Researcher: The target is a Uma2 family endonuclease from Actinomycetes, possibly a single domain of it.

Target sequence: MTGILLDVPFEISDGKLEIMPPPSIWHQMTARRIETLLEARYPAAVSDVTTAIGDNGRRPDVLALHVPLEEIIRQRLRAAVPDMIEVAVEVISHDYTDKANDAVSVRRDREVKFHEYAAAGIPEYWIVDEVAEDPVDASVEIYHLRDGSYVPVALVRLSALLAGQAQIPDRA

Starting minibinder: RLDLYGLVIPIDFKGTRRGYRRAFERLEEHFDREFGLDLSPFVDRLEISDDSSQADFWDLLREFLSLVAQRLAEQQ

Modelled complex:
């Protein structure tokens, strides 16, 4: 029987298929704002694009790329690879109904992907999280790759970046 | 709402043609056991060549999971 295909988001992590929960409205809004911010700084920014990293398949929330989208489209590329990536951004998805699942989700962005993206040579990584005192805003931790490891270079509010009251640090 | 969101399924594969096929056999067993779905017609018709890429495997996973979602919806 031929049916209508549905897009079911997933990642491949160390021999496991991980089926992703749908993102919250806050997550989608925050990712879109970061995409717009990075699109002004880099030749391209995209959201939720499949990315090949070794044997893993990832879906970073936002990518800034050093190649224009027109070239990606002309080449019919179905996945991003580390060589085209200037910035990878993960917006933490919390599970307030299941503390164990929440801890797994947080560890994935703060430890697993943190080391994986560094090992892949991605020069800049953003970890973006909720701000308890202002649920519309976000905290942005910015890391730069140095000698195979990420070092923190900024902790700022997304609202401050959008308002021009804080700046994204230049990479040397 | 799909009942499969948030699942983590160990599929024990390497990025090889045999590994990709075994991954689908493991997935078929999982969804039969957990949801009573018969997905063997999909697995039996898989065409995975020696030069298949990761992106080709991911396209097949996308198609497989879409079929799972459709079959779960039909059970309701």
């Amino acid at each position: 029987m031929t049916g209508i295909l549905l897009d079911v988001p997933f990642e491949i992590s160390d021999g496991k298929l991980e089926i992703m929960p749908p993102p919250s409205i806050w997550h989608q809004m925050t990712a879109r704002r970061i995409e717009t911010l990075l699109e002004a700084r880099y030749p391209a920014a995209v959201s939720d694009v499949t990315t090949a990293i070794g044997d893993n398949g990832r879906r970073p929330d936002v990518l800034a790329l050093h190649v224009p989208l027109e070239e990606i489209i002309r080449q019919r590329l179905r996945a991003a690879v580390p060589d085209m990536i200037e910035v990878a951004v993960e917006v933490i998805s919390h599970d307030y109904t299941d503390k164990a699942n929440d801890a797994v989700s947080v560890r994935r962005d703060r430890e697993v992907k943190f080391h994986e993206y560094a090992a892949a040579g991605i020069p800049e990584y953003w970890i973006v999280d909720e701000v308890a005192e202002d649920p519309v805003d976000a905290s942005v931790e910015i890391y730069h790759l140095r000698d195979g490891s990420y070092v923190p270079v900024a902790l700022v509010r997304l609202s401050a970046l959008l308002a021009g009251q804080a700046q994204i640090p230049d990479r040397a | 709402r799909l009942d499969l969101y948030g699942l983590v399924i160990p599929i024990d594969f390497k990025g090889t043609r045999r590994g990709y096929r075994r991954a689908f056999e493991r997935l078929e067993e999982h969804f039969d056991r957990e949801f009573g779905l018969d997905l063997s017609p999909f697995v039996d018709r898989l065409e995975i060549s020696d030069d298949s890429s990761q992106a080709d495997f991911w396209d097949l996973l996308r198609e497989f999971l879409s079929l799972v979602a459709q079959r779960l919806a039909e059970q309701q």

Modeller: The structures and binding effects here are all model predictions, and experiments might show something different.

Researcher: What does L4K do to the binder?

Modeller: Computed binding stays about level. Leu4, in a binder loop, rests against target Ile19, whereas lysine finds no lasting partner. Nearby contacts shift, and the leucine seems dispensable. The starting sequence remains the working design.

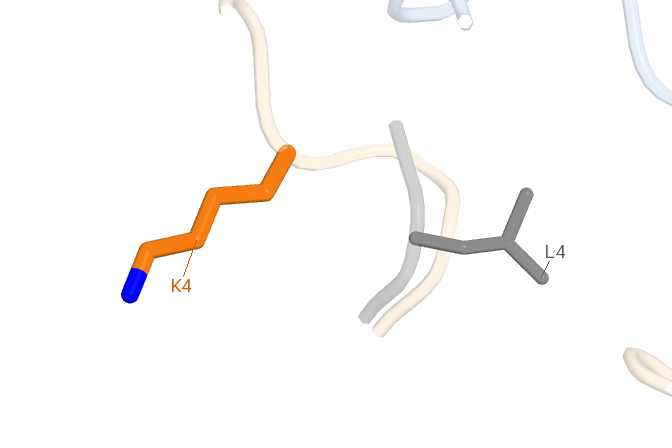
L4K, with the old binder laid onto the new pose and the old side chain gray, the new orange; no target residue (blue in close-ups) is near enough to draw. These views use one predicted model apiece and draw its polar contacts as dashes; only those that persist from model to model count as bonds in the text.

Researcher: And A69W, in the binder's third helix?

Modeller: It is predicted to weaken binding sharply. Ala69 only grazes target Leu6 and Val8, and with tryptophan the binder cannot be placed reliably. There may be no room for so large a ring. Alanine stays.

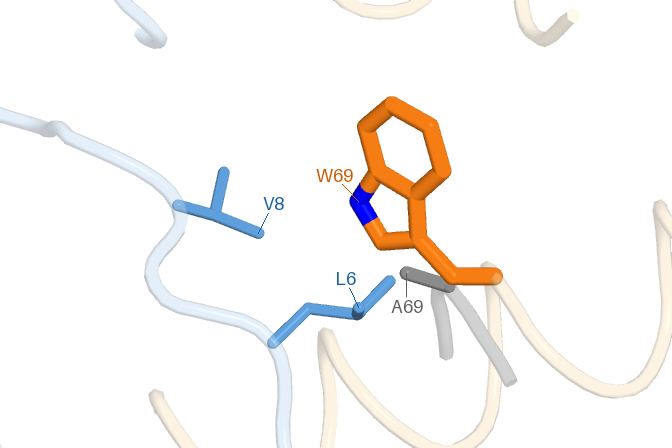
A69W beside target Leu6 and Val8.

Researcher: What about Y5E+D56N?

Modeller: Computed binding goes down, so neither is kept. In the binder's loop, Glu5 still lies against target Pro21 and Pro22, though without the aromatic face that suits proline rings. In the third helix, Asp56 forms a salt bridge with target Arg78, which neutral asparagine merely brushes. Either mutation could be responsible.

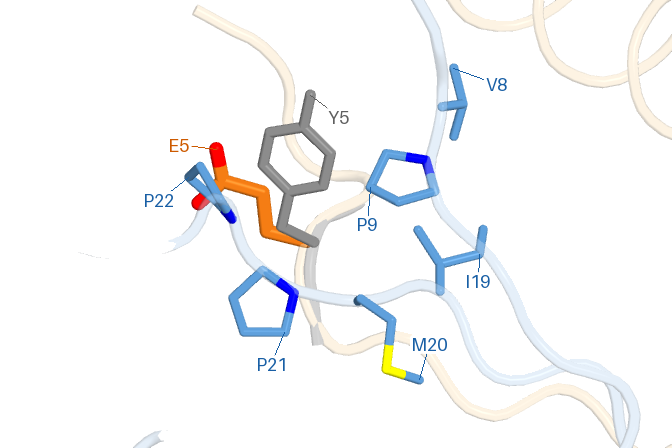
Y5E with target residues including Ile19, Pro21 and Pro22.

Researcher: How does S53T+L65R fare?

Modeller: The pair is computed to be strongly unfavorable and is dropped. Binder loop residue Ser53 has only a glancing contact with target Arg78, while Leu65, on the third helix, nestles among target Val8, Phe10, Leu17 and Ile19. The variant has no dependable pose. Burying a charge in that greasy patch is the likelier cause, although the mutations aren't separated.

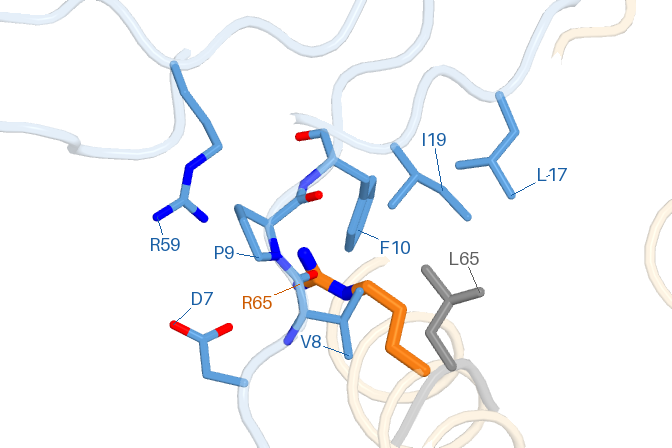
L65R laid onto the earlier pose, near target Val8, Phe10, Leu17 and Ile19.

Researcher: What happens with G6W+I9T?

Modeller: Computed binding falls steeply, and the working design stands. Both positions lie in the binder's first strand, where Gly6 and Ile9 make backbone hydrogen bonds to target Ile19 and Leu17, respectively. The variant's placement is uncertain. Tryptophan might crowd the strand pairing, or threonine might remove hydrophobic support.

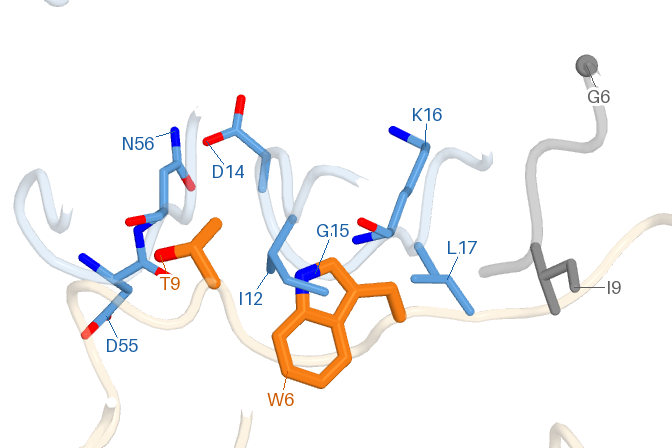
G6W+I9T laid onto the earlier pose, with target residues including Gly15, Lys16 and Leu17.

Researcher: And D56E+L65N?

Modeller: This is predicted to weaken binding greatly and isn't retained. With no trustworthy pose, neither binder residue's old role can be traced: the bridge to target Arg78 or the packing around target Phe10. Asparagine, like arginine, is a poor match for the nonpolar surroundings of Leu65, but Glu56 may share the blame.

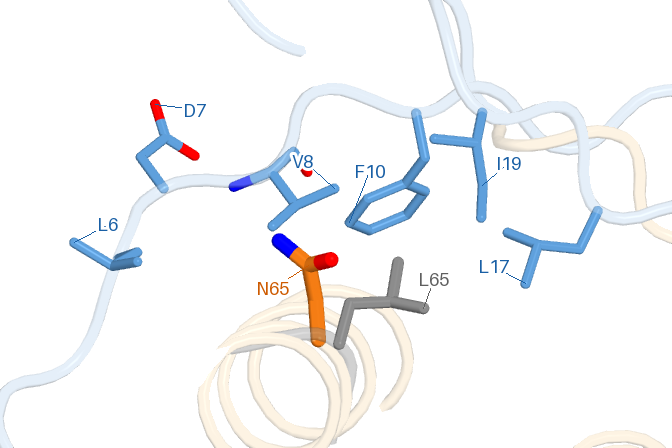
L65N laid onto the earlier pose, near target Val8, Phe10, Leu17 and Ile19.

Researcher: What does I9Y+D59Y give?

Modeller: A large drop in computed binding, so both are discarded. Binder Tyr9 keeps the backbone bond to target Leu17, but the one from binder Asp12 to target Gly15 disappears. On the third helix, Tyr59 leans on target Arg78 where Asp59 made a salt bridge. Lost charge pairing and a disturbed strand could both contribute.

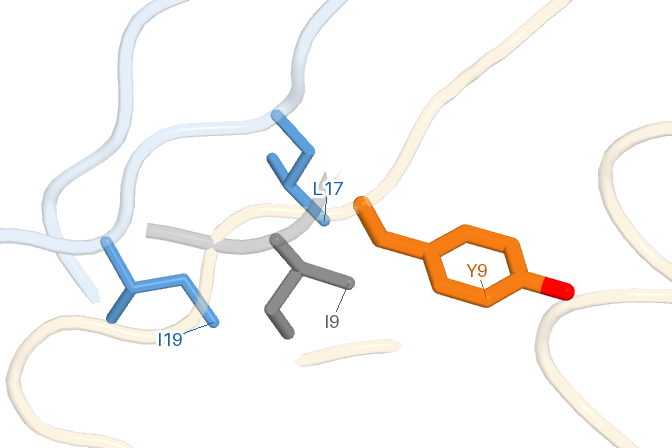
I9Y with target Leu17 and Ile19.

Researcher: What about F13Y, in the loop after that strand?

Modeller: It is predicted to strengthen binding and enters the working design. Phe13 sits against target Ile12; tyrosine keeps that contact and also reaches target Asp55. Its hydroxyl may suit this more polar edge, though no hydrogen bond to Asp55 is seen. Elsewhere, binder Leu4 gains contact with target Val8, and binder Ala55 makes a backbone hydrogen bond to target Arg78.

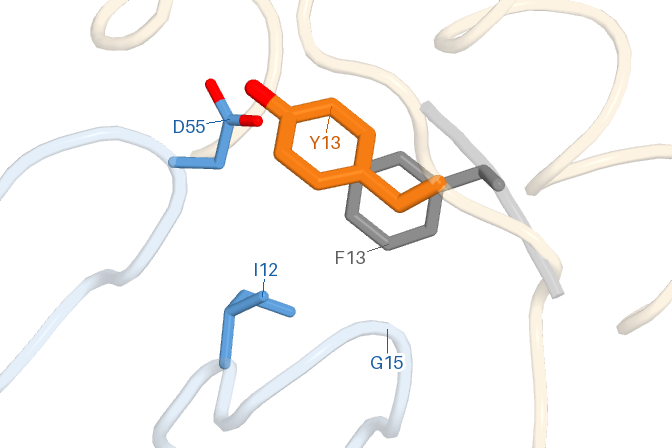
F13Y with target Ile12, Gly15 and Asp55.

Researcher: And D56E by itself?

Modeller: It is computed to be unfavorable, so Asp56 stays. Glutamate has the same charge, yet loses the bridge to target Arg78 and settles on nothing else. Binder Ala55's bond to that arginine goes too, as does Tyr13's contact with target Asp55. One extra methylene apparently misplaces the carboxylate.

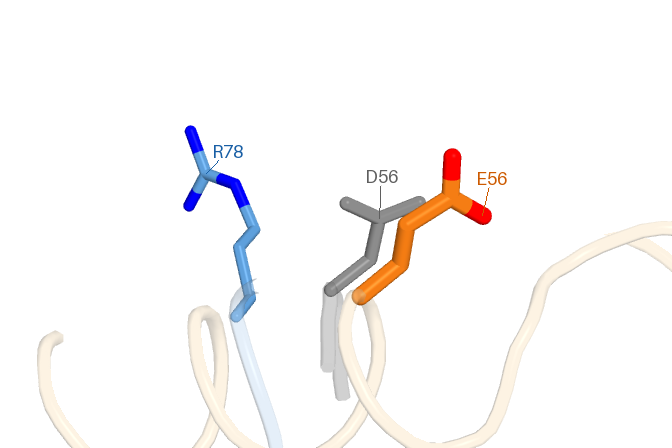
D56E with target Arg78.

Researcher: How about Q54R+A69G, both in the third helix?

Modeller: Computed binding goes down, and the pair is set aside. Arg54 preserves the glutamine's hydrogen bond to the backbone of target Gly54. Ala69 touches target Leu6 in the working design, but glycine hardly does, and binder Trp58 loses target Ala52. Glycine may loosen the helix, though arginine's part can't be ruled out.

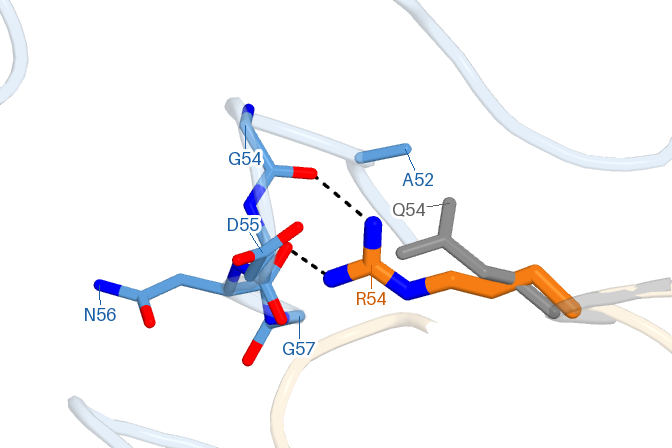
Q54R with target residues including Gly54, Asp55 and Asn56.

Researcher: What does L4I do?

Modeller: Predicted binding is essentially unchanged. Isoleucine holds on to target Ile19 but gives up the leucine's contact with target Val8. As with lysine, this loop position looks tolerant. Leu4 remains.

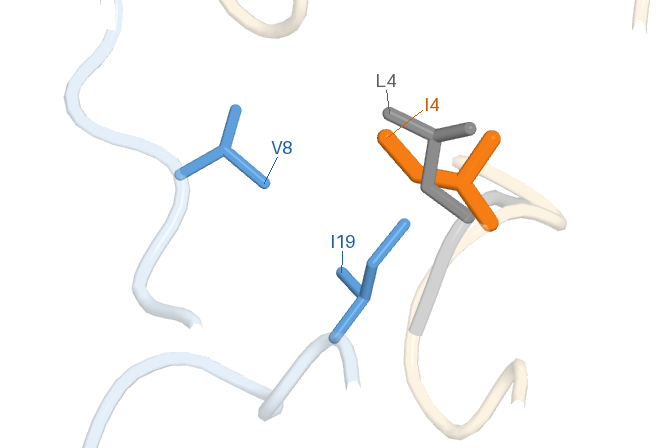
L4I with target Val8 and Ile19.

Researcher: And W58F+L61M, along the third helix?

Modeller: The pair is computed to be favorable, and both join the working design. Phe58 keeps the tryptophan's contacts with target Thr50, Ala52 and Gly57 but lets go of Phe10. Met61 still meets target Phe10 and trades Ile12 for Leu17, while binder Phe57 picks up Ile12. Binder Ala55 loses its backbone bond to target Arg78. A smaller ring and a flexible neighbor may let the helix seat better, but neither can take the credit alone.

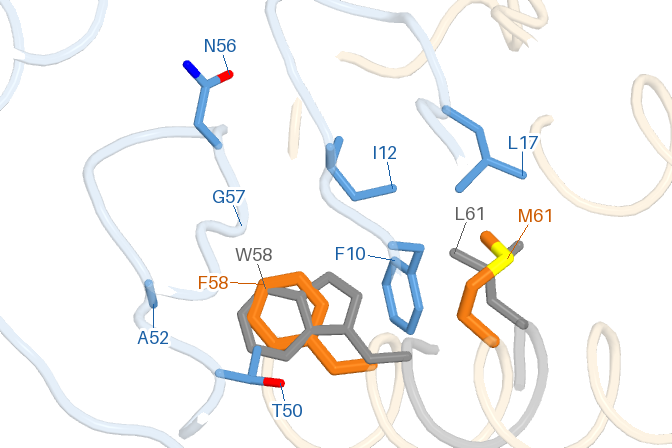
W58F+L61M with target residues including Phe10, Leu17, Thr50, Ala52 and Gly57.

Researcher: What about A55E, in the same helix?

Modeller: It is computed to be about neutral, so Ala55 is kept. Alanine simply rests on target Arg78. Glutamate adds a salt bridge to it, plus hydrogen bonds to the backbone of target Arg78 and Ala79. Those contacts don't explain the flat result; perhaps taking the charge out of water offsets them.

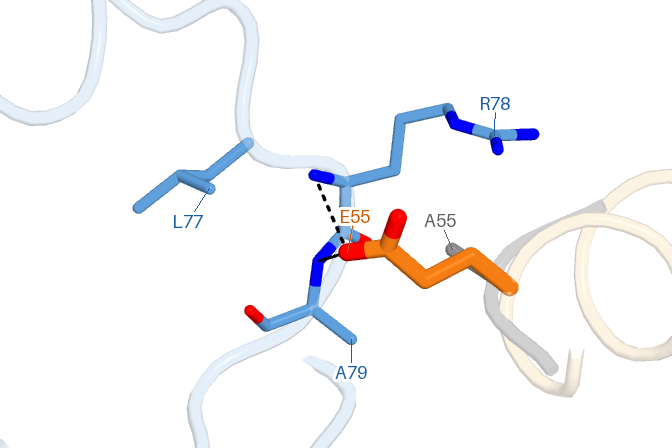
A55E with target Leu77, Arg78 and Ala79.

Researcher: How does L4I+M61A compare?

Modeller: Computed binding barely moves, and the working design is unchanged. Ile4 again loses target Val8. Ala61 still touches target Phe10 but no longer Leu17, and binder Leu7 slips off target Ile19. Since L4I alone was neutral, methionine's length seems not to be essential.

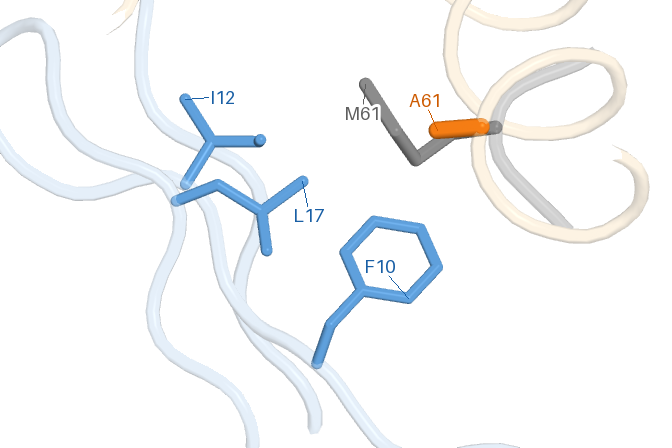
M61A with target Phe10, Ile12 and Leu17.

Researcher: And F58I?

Modeller: That mutation is predicted to weaken binding, so Phe58 stays. Isoleucine touches target Phe10 and Thr50 but leaves Ala52 and Gly57, which both phenylalanine and tryptophan cover. A flat ring probably fits over those small residues better than a short, branched chain.

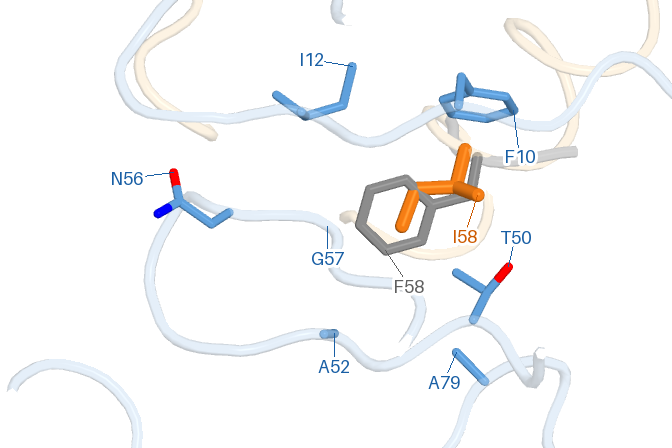
F58I with target residues including Phe10, Thr50, Ala52 and Gly57.

Researcher: Which design comes out best overall?

Modeller: The one carrying F13Y+W58F+L61M. It is predicted to bind much more strongly than the start, with a confidently modelled interface.

Its sequence is: RLDLYGLVIPIDYKGTRRGYRRAFERLEEHFDREFGLDLSPFVDRLEISDDSSQADFFDLMREFLSLVAQRLAEQQ

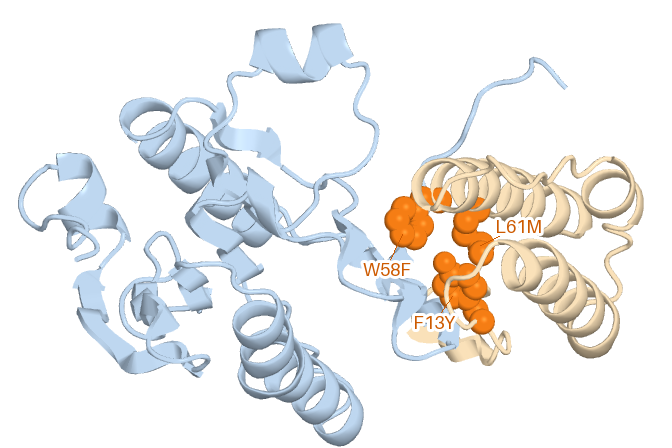
The final complex, with the target pale blue, the binder pale orange and the side chains that differ from the start as orange spheres.

Researcher: So what does this target want from a binder?

Modeller: The predictions favor a paired strand backed by a hydrophobic helix face. Binder Gly6, Leu7, Ile9, Ile11 and Asp12 make backbone bonds with target Ile19, Leu17 and Gly15. Just beyond, tyrosine is preferred to phenylalanine at binder position 13, beside target Ile12.

On the helix, they favor an aromatic ring at 58, over target Thr50, Ala52 and Gly57, and nonpolar Leu65 against target Val8, Phe10 and Leu17. Binder Asp56 and Asp59 pair with target Arg78, and at 56 even glutamate falls short. Binder positions 4 and 61 are more forgiving, and an extra acid at 55 brings no clear predicted gain.

The clearest things to avoid in the binder are tryptophan at 69, glutamate at 56 and isoleucine at 58. Polar side chains at 65, bulky ones at 6 or 9, glycine at 69 and losing the charge at 56 or 59 also look unfavorable, though that evidence comes only from paired mutations.